# Nanobody variants against a FeoA-like domain protein

The target is ferrous iron transporter FeoA-like domain-containing protein.

Target sequence: MIKLSSLMIGKSAVIREFEKSDLHIKLMEMGCVPGETVKVEKIAPLGDPICIIVAGYNLSLRKTEADHIWVEEILAV

Starting nanobody, numbered sequentially and not by an antibody scheme: QLQLVESGGGLVQAGGSMRLSCAASRNSTIGVAGWHRQAPGKQRELVAKILDELTLYADSVKGRFTISRDNTKNTVYLQMNSLKVEDTAVYYCAATPEGGSPEYWGQGTQVTVSS

Predicted structure:
């Protein structure tokens, strides 16, 4: 598993775990739940913010927020 | 009980801009807030949502619309740029108080984009 902040532009992954924090609940309220697929759409030049697609919506994350999300990368077949 | 009052709607030409405001009428702290829209003959759809610094947008408005909030005024905004005829709809503000339960809705404000 890798952190969402380490996922490269255009790659997709499945959300698996969260760092222990209050941010976990807020991320789930915005659609970041275990088992959901995410795709990195854009990363700003300084690595922040990171724009992802989750459940068909565009969510913007700071790098520190993305650091709280552990994902399993989906390998192309 | 939370009352939400939308303002800023009206008629605008395609390519134009408009800002919607949603003011909460009580000293309740807003938790999750968002904007929805309903075009004639269509189901209501989520346009944008905000929780603290987290923002989420429908693909159809990404890059053109910006949701924001001013906690000192207990107000949520939707800045709409590069408006298209298909953005024509009644826009509704929705919010849940901090601490949860239930979601409250405004009366809606008409946005009409002419070509």
């Amino acid at each position: 598993m890798i952190k969402l902040s380490s996922l490269m532009i255009g790659k997709s992954a499945v959300i698996r775990e969260f760092e222990k924090s209050d941010l976990h609940i807020k991320l789930m309220e915005m659609g970041c739940v275990p088992g959901e697929t995410v795709k990195v759409e854009k990363i700003a030049p300084l690595g922040d913010p990171i724009c992802i697609i989750v459940a068909g919506y565009n969510l913007s994350l700071r790098k520190t927020e993305a650091d709280h999300i552990w994902v399993e990368e989906i390998l192309a077949v | 009980q939370l009352q939400l009052v939308e303002s800023g709607g009206g008629l605008v030409q395609a390519g134009g801009s408009m800002r919607l405001s949603c003011a909460a009428s009580r000293n309740s702290t807003i938790g999750v807030a968002g904007w929805h829209r309903q075009a004639p003959g269509k189901q209501r759809e989520l346009v944008a949502k905000i929780l603290d610094e987290l923002t989420l947008y429908a693909d159809s408005v990404k890059g053109r619309f910006t949701i924001s909030r001013d906690n000192t005024k207990n107000t949520v905004y939707l800045q709409m740029n590069s408006l298209k005829v298909e953005d024509t709809a009644v826009y509704y503000c929705a919010a849940t108080p901090e601490g949860g339960s239930p979601e409250y809705w405004g009366q809606g404000t008409q946005v009409t984009v002419s070509s």

All structures and outcomes here are computed: they describe how good each interface is predicted to be, and no experiment supports them.

## CDR2 along the target's strands and helices

What does A to Y at position 58, in the binder's CDR2, do to the starting design?

Prediction: The swap is expected to hurt. Binder A58 rests against target Y57, a strand residue, and with tyrosine in its place the complex cannot be modelled reliably. There may be too little room for a second ring. The starting design remains the current lead.

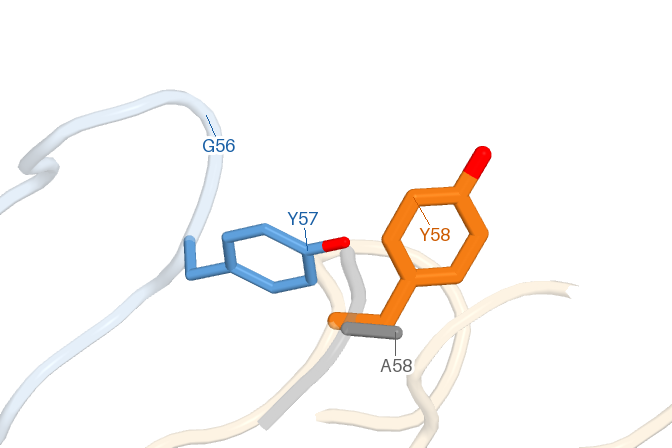
A to Y at position 58, with the old side chain in gray, the new one in orange, and target G56 and Y57 in blue. Dashes in these pictures mark polar contacts in a single prediction; only those that persist from model to model count as bonds in the text.

How does L to W at position 51, also in CDR2, fare?

Prediction: This variant underperforms badly in silico. Binder L51 lies against the helical target residues K26, E29 and M30, whereas the tryptophan variant finds no convincing placement. Its fused rings are probably too bulky to lie along this helix.

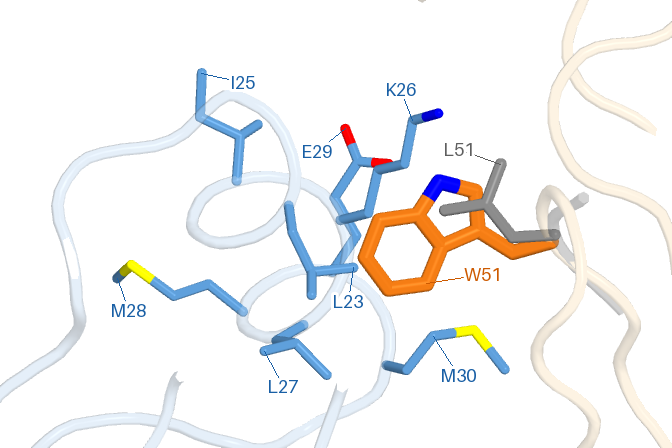
L to W at position 51, overlaid on the earlier design's pose, with target K26, E29 and M30.

What follows from E to Y at position 53 of CDR2?

Prediction: The variant performs about as well as the current lead and is not kept. Binder E53 forms a salt bridge with target R62 but sits near the like-charged target E65. Tyrosine still leans on R62, and binder L56 gains contact with target L59. Removing the charge gives up both an attraction and a repulsion, which may cancel out.

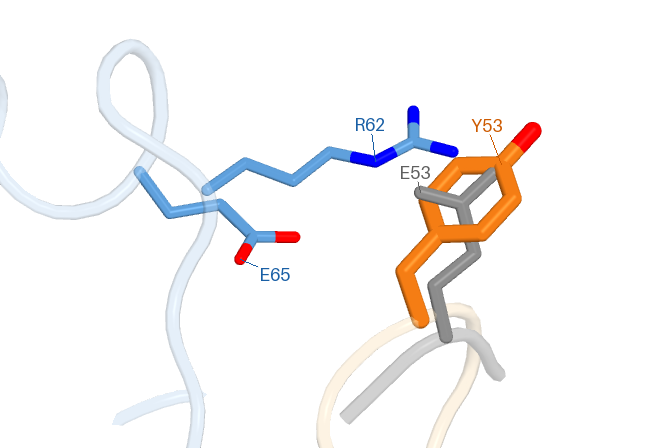
E to Y at position 53, beside target R62 and E65.

What is the effect of L to A at position 54, the next CDR2 residue?

Prediction: It is expected to hurt a great deal. Binder L54 nestles among target K26, L27 and M30, and the alanine variant yields no trustworthy complex. A lone methyl group likely falls short of this largely nonpolar patch.

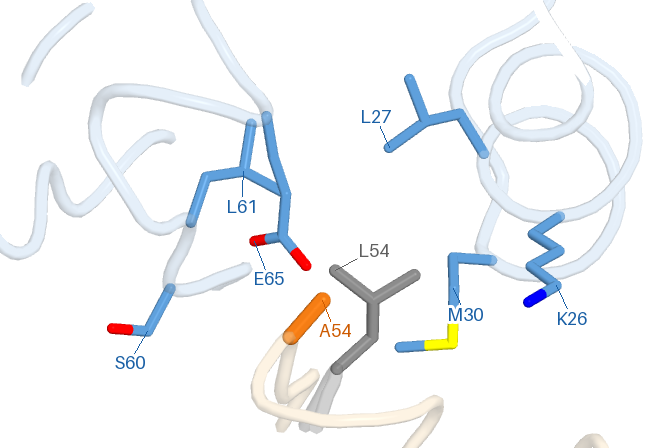
L to A at position 54, with target K26, L27, M30 and L61.

And L to W at position 56, further along CDR2?

Prediction: In silico, the variant underperforms by a wide margin. Binder L56 touches both M30 on the target's helix and Y57 on its strand. No dependable structure emerges with tryptophan, which may be too large for the space between them.

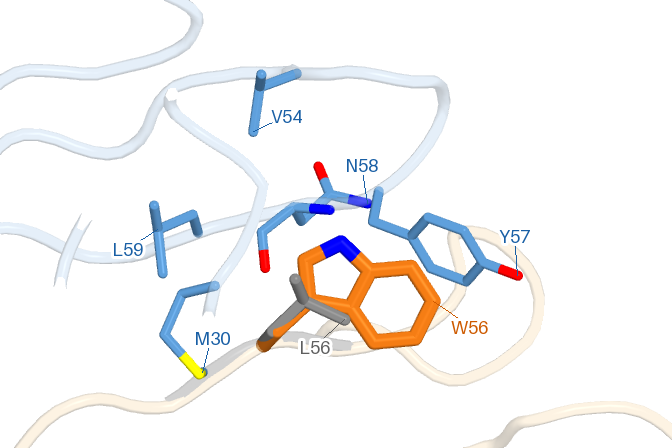
L to W at position 56, overlaid on the earlier design's pose, with target M30, Y57 and L59.

How does E to S at position 53 compare with the current lead?

Prediction: The variant outperforms it in silico and becomes the current lead. Serine gives up the salt bridge to target R62, but replaces the repulsion from target E65 with a hydrogen bond. Binder L56 also gains target L59. Tyrosine removed the charge and brought that same L59 contact without benefit, so the short hydroxyl's bond to E65 is the likelier cause.

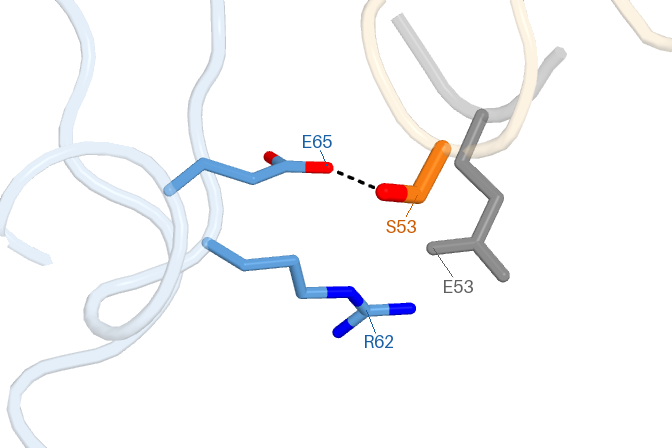
E to S at position 53, beside target R62 and E65.

## CDR1 at the edge of the helix

With S53 carried forward, what does V to L at position 32 do?

Prediction: Little change is expected, and valine stays. Binder V32, in CDR1, only grazes target E29 and M30. Leucine is longer but makes the same glancing contact, so the interface appears to gain nothing.

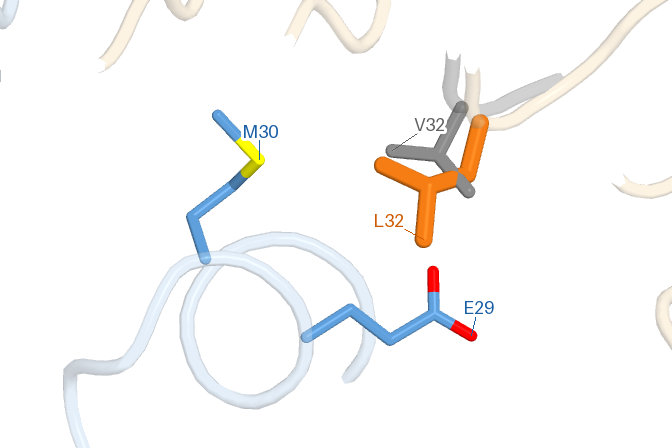
V to L at position 32, near target E29 and M30.

What about V to I at position 32?

Prediction: This variant comes out level with the current lead and is set aside. Isoleucine settles against target M30, which valine only brushes. The closer contact brings no predicted benefit, perhaps because CDR2 already covers much of that methionine.

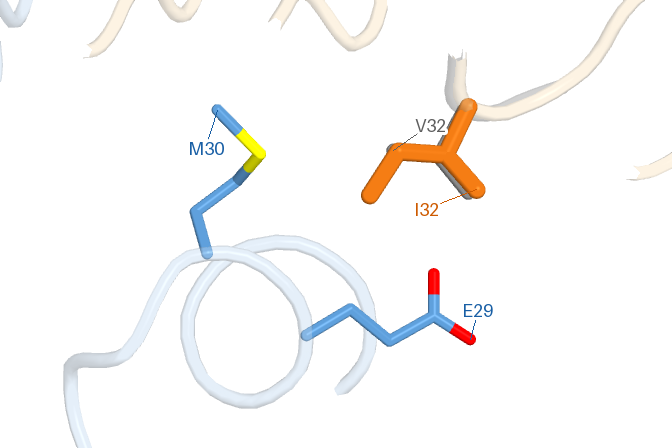
V to I at position 32, near target E29 and M30.

## The nonpolar patch around target M30

What happens with L to A at position 56?

Prediction: The swap is expected to hurt severely. In the current lead, binder L56 fits against target M30, Y57 and L59, and with alanine the binder cannot be placed with confidence. Trimming the side chain probably leaves a gap among these hydrophobic residues. Together with the tryptophan result, this suggests a narrow range of acceptable sizes.

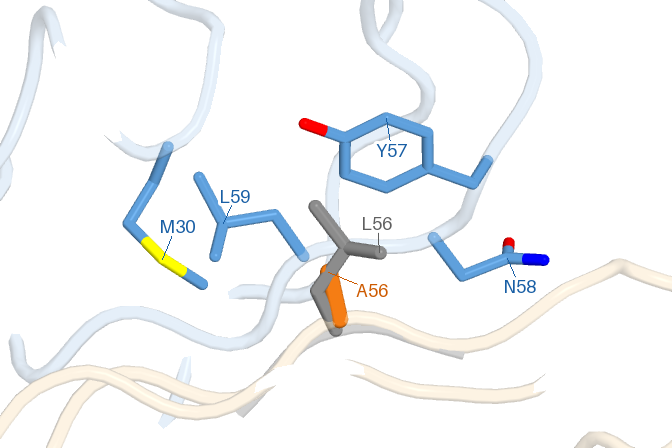
L to A at position 56, with target M30, Y57 and L59.

How does the design respond to L to F at position 54?

Prediction: It underperforms heavily in silico. Binder L54 now contacts target L61 and E65 as well as K26, L27 and M30, while phenylalanine gives no reliable model of the complex. Both side chains are hydrophobic, so the difficulty is probably fitting a flat, rigid ring into this pocket.

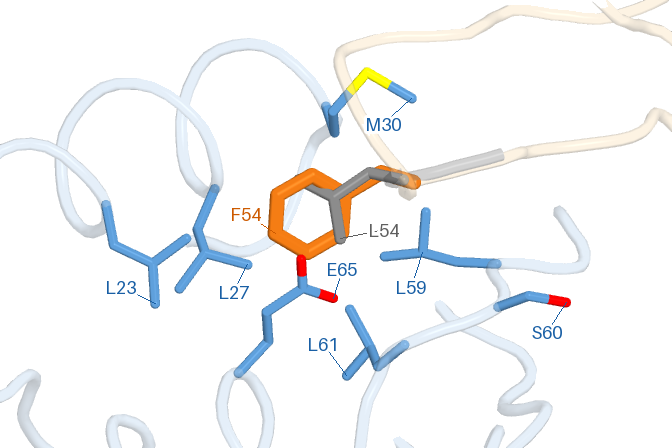
L to F at position 54, with target L27, M30, L61 and E65.

What comes of L to M at position 54?

Prediction: The variant strongly outperforms the current lead in silico and takes its place. Methionine touches the same target residues as leucine, namely K26, L27, M30, L61 and E65, so the contacts alone do not explain the gain. One plausible reading is that its flexible, unbranched chain follows the pocket's shape more closely.

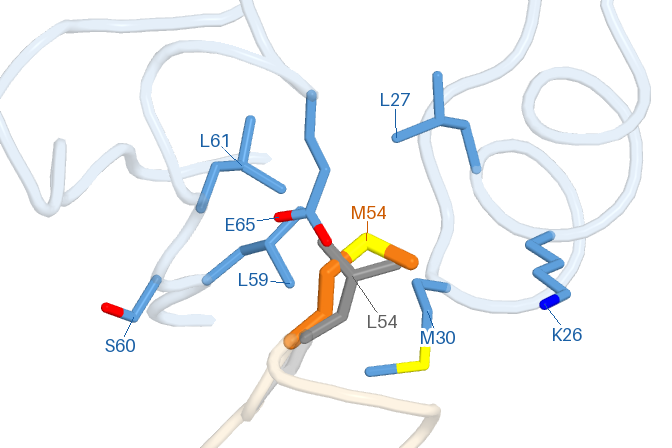
L to M at position 54, with target K26, L27, M30, L61 and E65.

## CDR2 beside the pocket

With S53 and M54 in place, what does K to N at position 49 do?

Prediction: This swap is expected to hurt greatly. Binder K49, in CDR2, hydrogen-bonds to the backbone of target E29 and lies against target M30. Asparagine does neither and only skims target L59. The binder also shifts, and its S53 loses contact with target R62. Lysine's reach seems to help hold the binder in position.

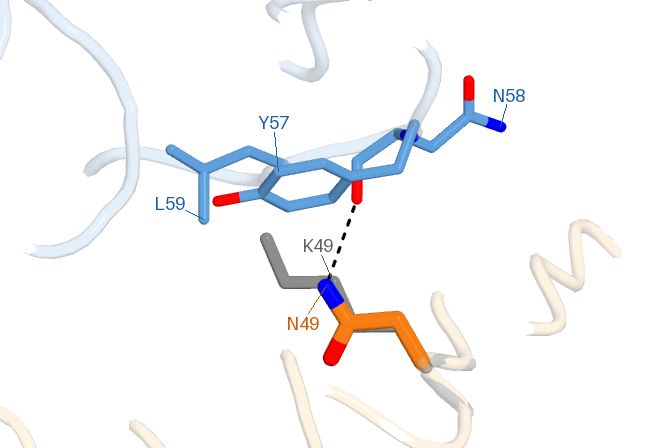
K to N at position 49, with the old binder overlaid on the new pose, near target Y57, N58 and L59.

Where does T to S at position 55 of CDR2 leave the design?

Prediction: The variant underperforms in silico. Threonine and serine make the same main-chain hydrogen bond with the backbone of target S60, so the contacts offer no explanation. Threonine's branched side chain generally favors an extended backbone, which could steady this pairing with the target's strand.

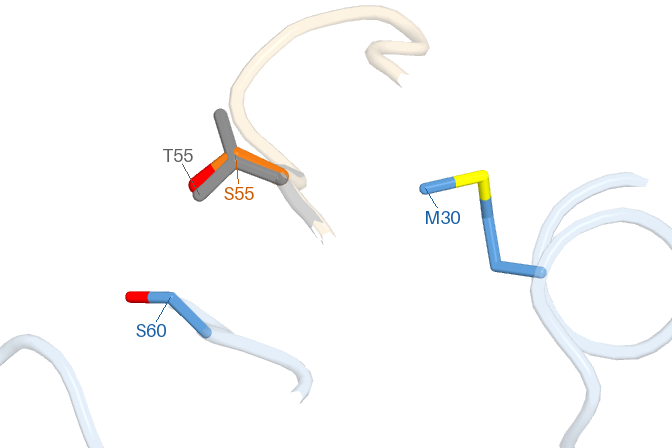
T to S at position 55, with target M30 and S60.

What is the outcome of L to Y at position 51?

Prediction: The swap is expected to be roughly neutral, so leucine stays. Tyrosine keeps leucine's contacts with target K26 and M30, and binder V32 closes in on target E29 and M30. However, binder D52 loses its contact and salt bridge with target K26 and approaches the like-charged target E65, while binder S53 loses its hydrogen bond to E65. The added packing may offset these polar losses.

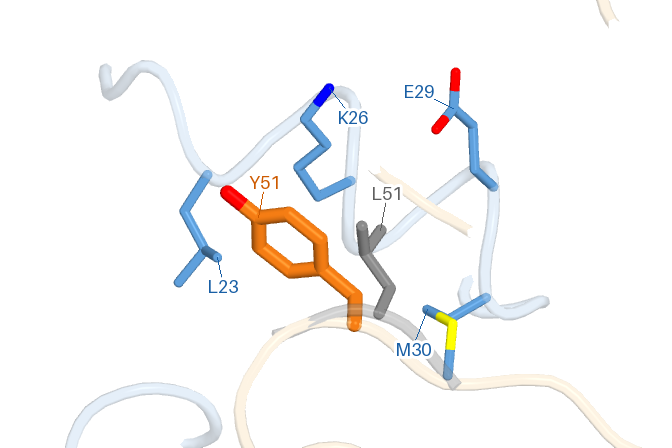
L to Y at position 51, with target K26, E29 and M30.

## The hydrophobic center and its rim

How does L to V at position 56 perform?

Prediction: It underperforms the current lead in silico. Valine still reaches target M30, Y57 and L59, so no lost partner accounts for the drop. Being shorter, it may fill the space less snugly, which would fit the larger loss predicted for alanine.

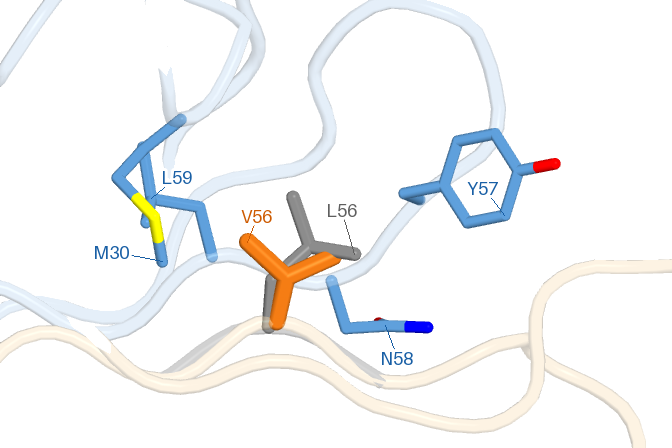
L to V at position 56, with target M30, Y57 and L59.

What does M to I at position 54 bring?

Prediction: The swap is expected to hurt sharply. Isoleucine keeps target M30, L61 and E65 and adds L59, but loses methionine's contacts with K26 and L27. Elsewhere, binder V32 gains target E29 and binder A58 parts from target Y57. Branching next to the backbone may keep isoleucine from reaching as far along the helix as methionine or leucine does.

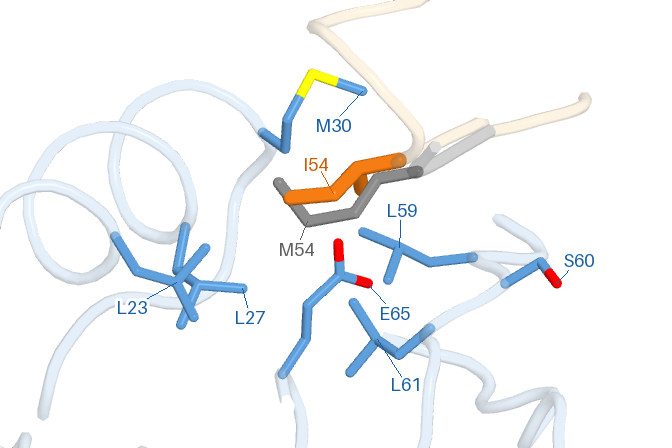
M to I at position 54, with target L27, M30, L59, L61 and E65.

In CDR1, how does V to Y at position 32 fare?

Prediction: In silico, this variant underperforms. Valine makes only faint contact with target E29 and M30, while tyrosine rests against E29. That added contact does not explain the loss, though a large ring may be harder to accommodate here than leucine or isoleucine.

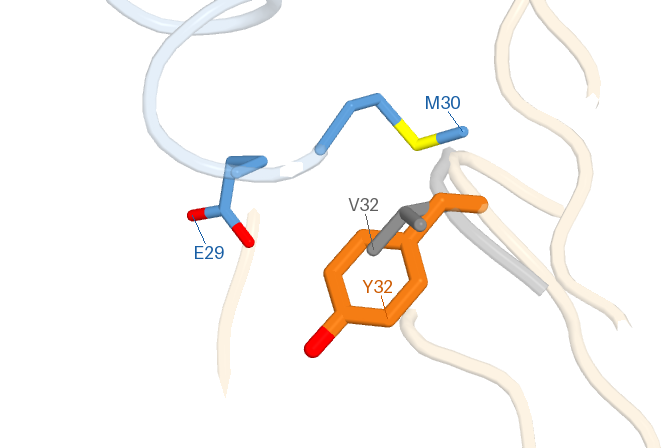
V to Y at position 32, near target E29 and M30.

What results from D to P at position 52 of CDR2?

Prediction: It is expected to hurt substantially. Binder D52 lies against target K26 and forms a salt bridge with it, whereas the proline variant has no credible docked structure. Proline removes the charge, lacks a backbone NH and restricts the loop's shape. This variant cannot separate those effects.

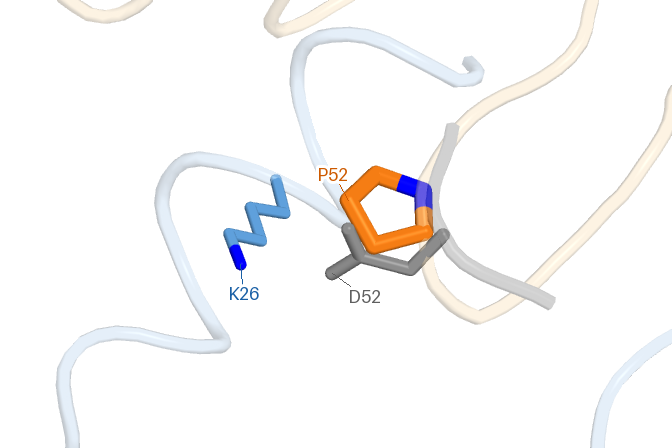
D to P at position 52, overlaid on the earlier design's pose, with target K26.

## The whole interface

The best design of the series carries E to S at position 53 and L to M at position 54. It far outperforms the starting design in silico, and its interface is modelled with confidence.

Its sequence: QLQLVESGGGLVQAGGSMRLSCAASRNSTIGVAGWHRQAPGKQRELVAKILDSMTLYADSVKGRFTISRDNTKNTVYLQMNSLKVEDTAVYYCAATPEGGSPEYWGQGTQVTVSS

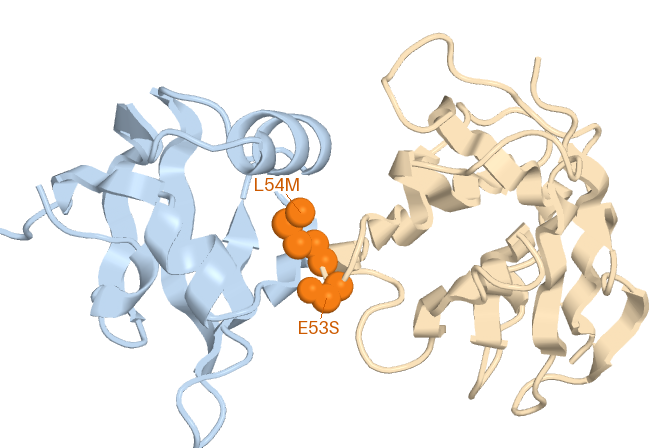
The whole final complex, with the target in pale blue, the binder in pale orange and the side chains that differ from the start as orange spheres.

The predictions favor a binder whose CDR2 gathers medium-sized hydrophobic side chains around target M30. Position 54 does best with flexible methionine, followed by leucine, and poorly with alanine, isoleucine or phenylalanine. Position 56 prefers leucine to valine, and by a wider margin to alanine or tryptophan. Position 51 accepts leucine or tyrosine but not tryptophan.

Around that center, the models favor serine at position 53, where a small, neutral side chain can hydrogen-bond to target E65. They also favor keeping the long lysine at 49 for the backbone of target E29, aspartate over proline at 52 opposite target K26, and threonine over serine at 55 alongside target S60. Binder Y57 and K62 hydrogen-bond to target N58, and binder L46 rests on target Y57, but no variant tests their importance.

At the rim, extra bulk brings no predicted gain. Alanine suits position 58, valine, leucine and isoleucine serve about equally at position 32, and tyrosine is expected to hurt at both.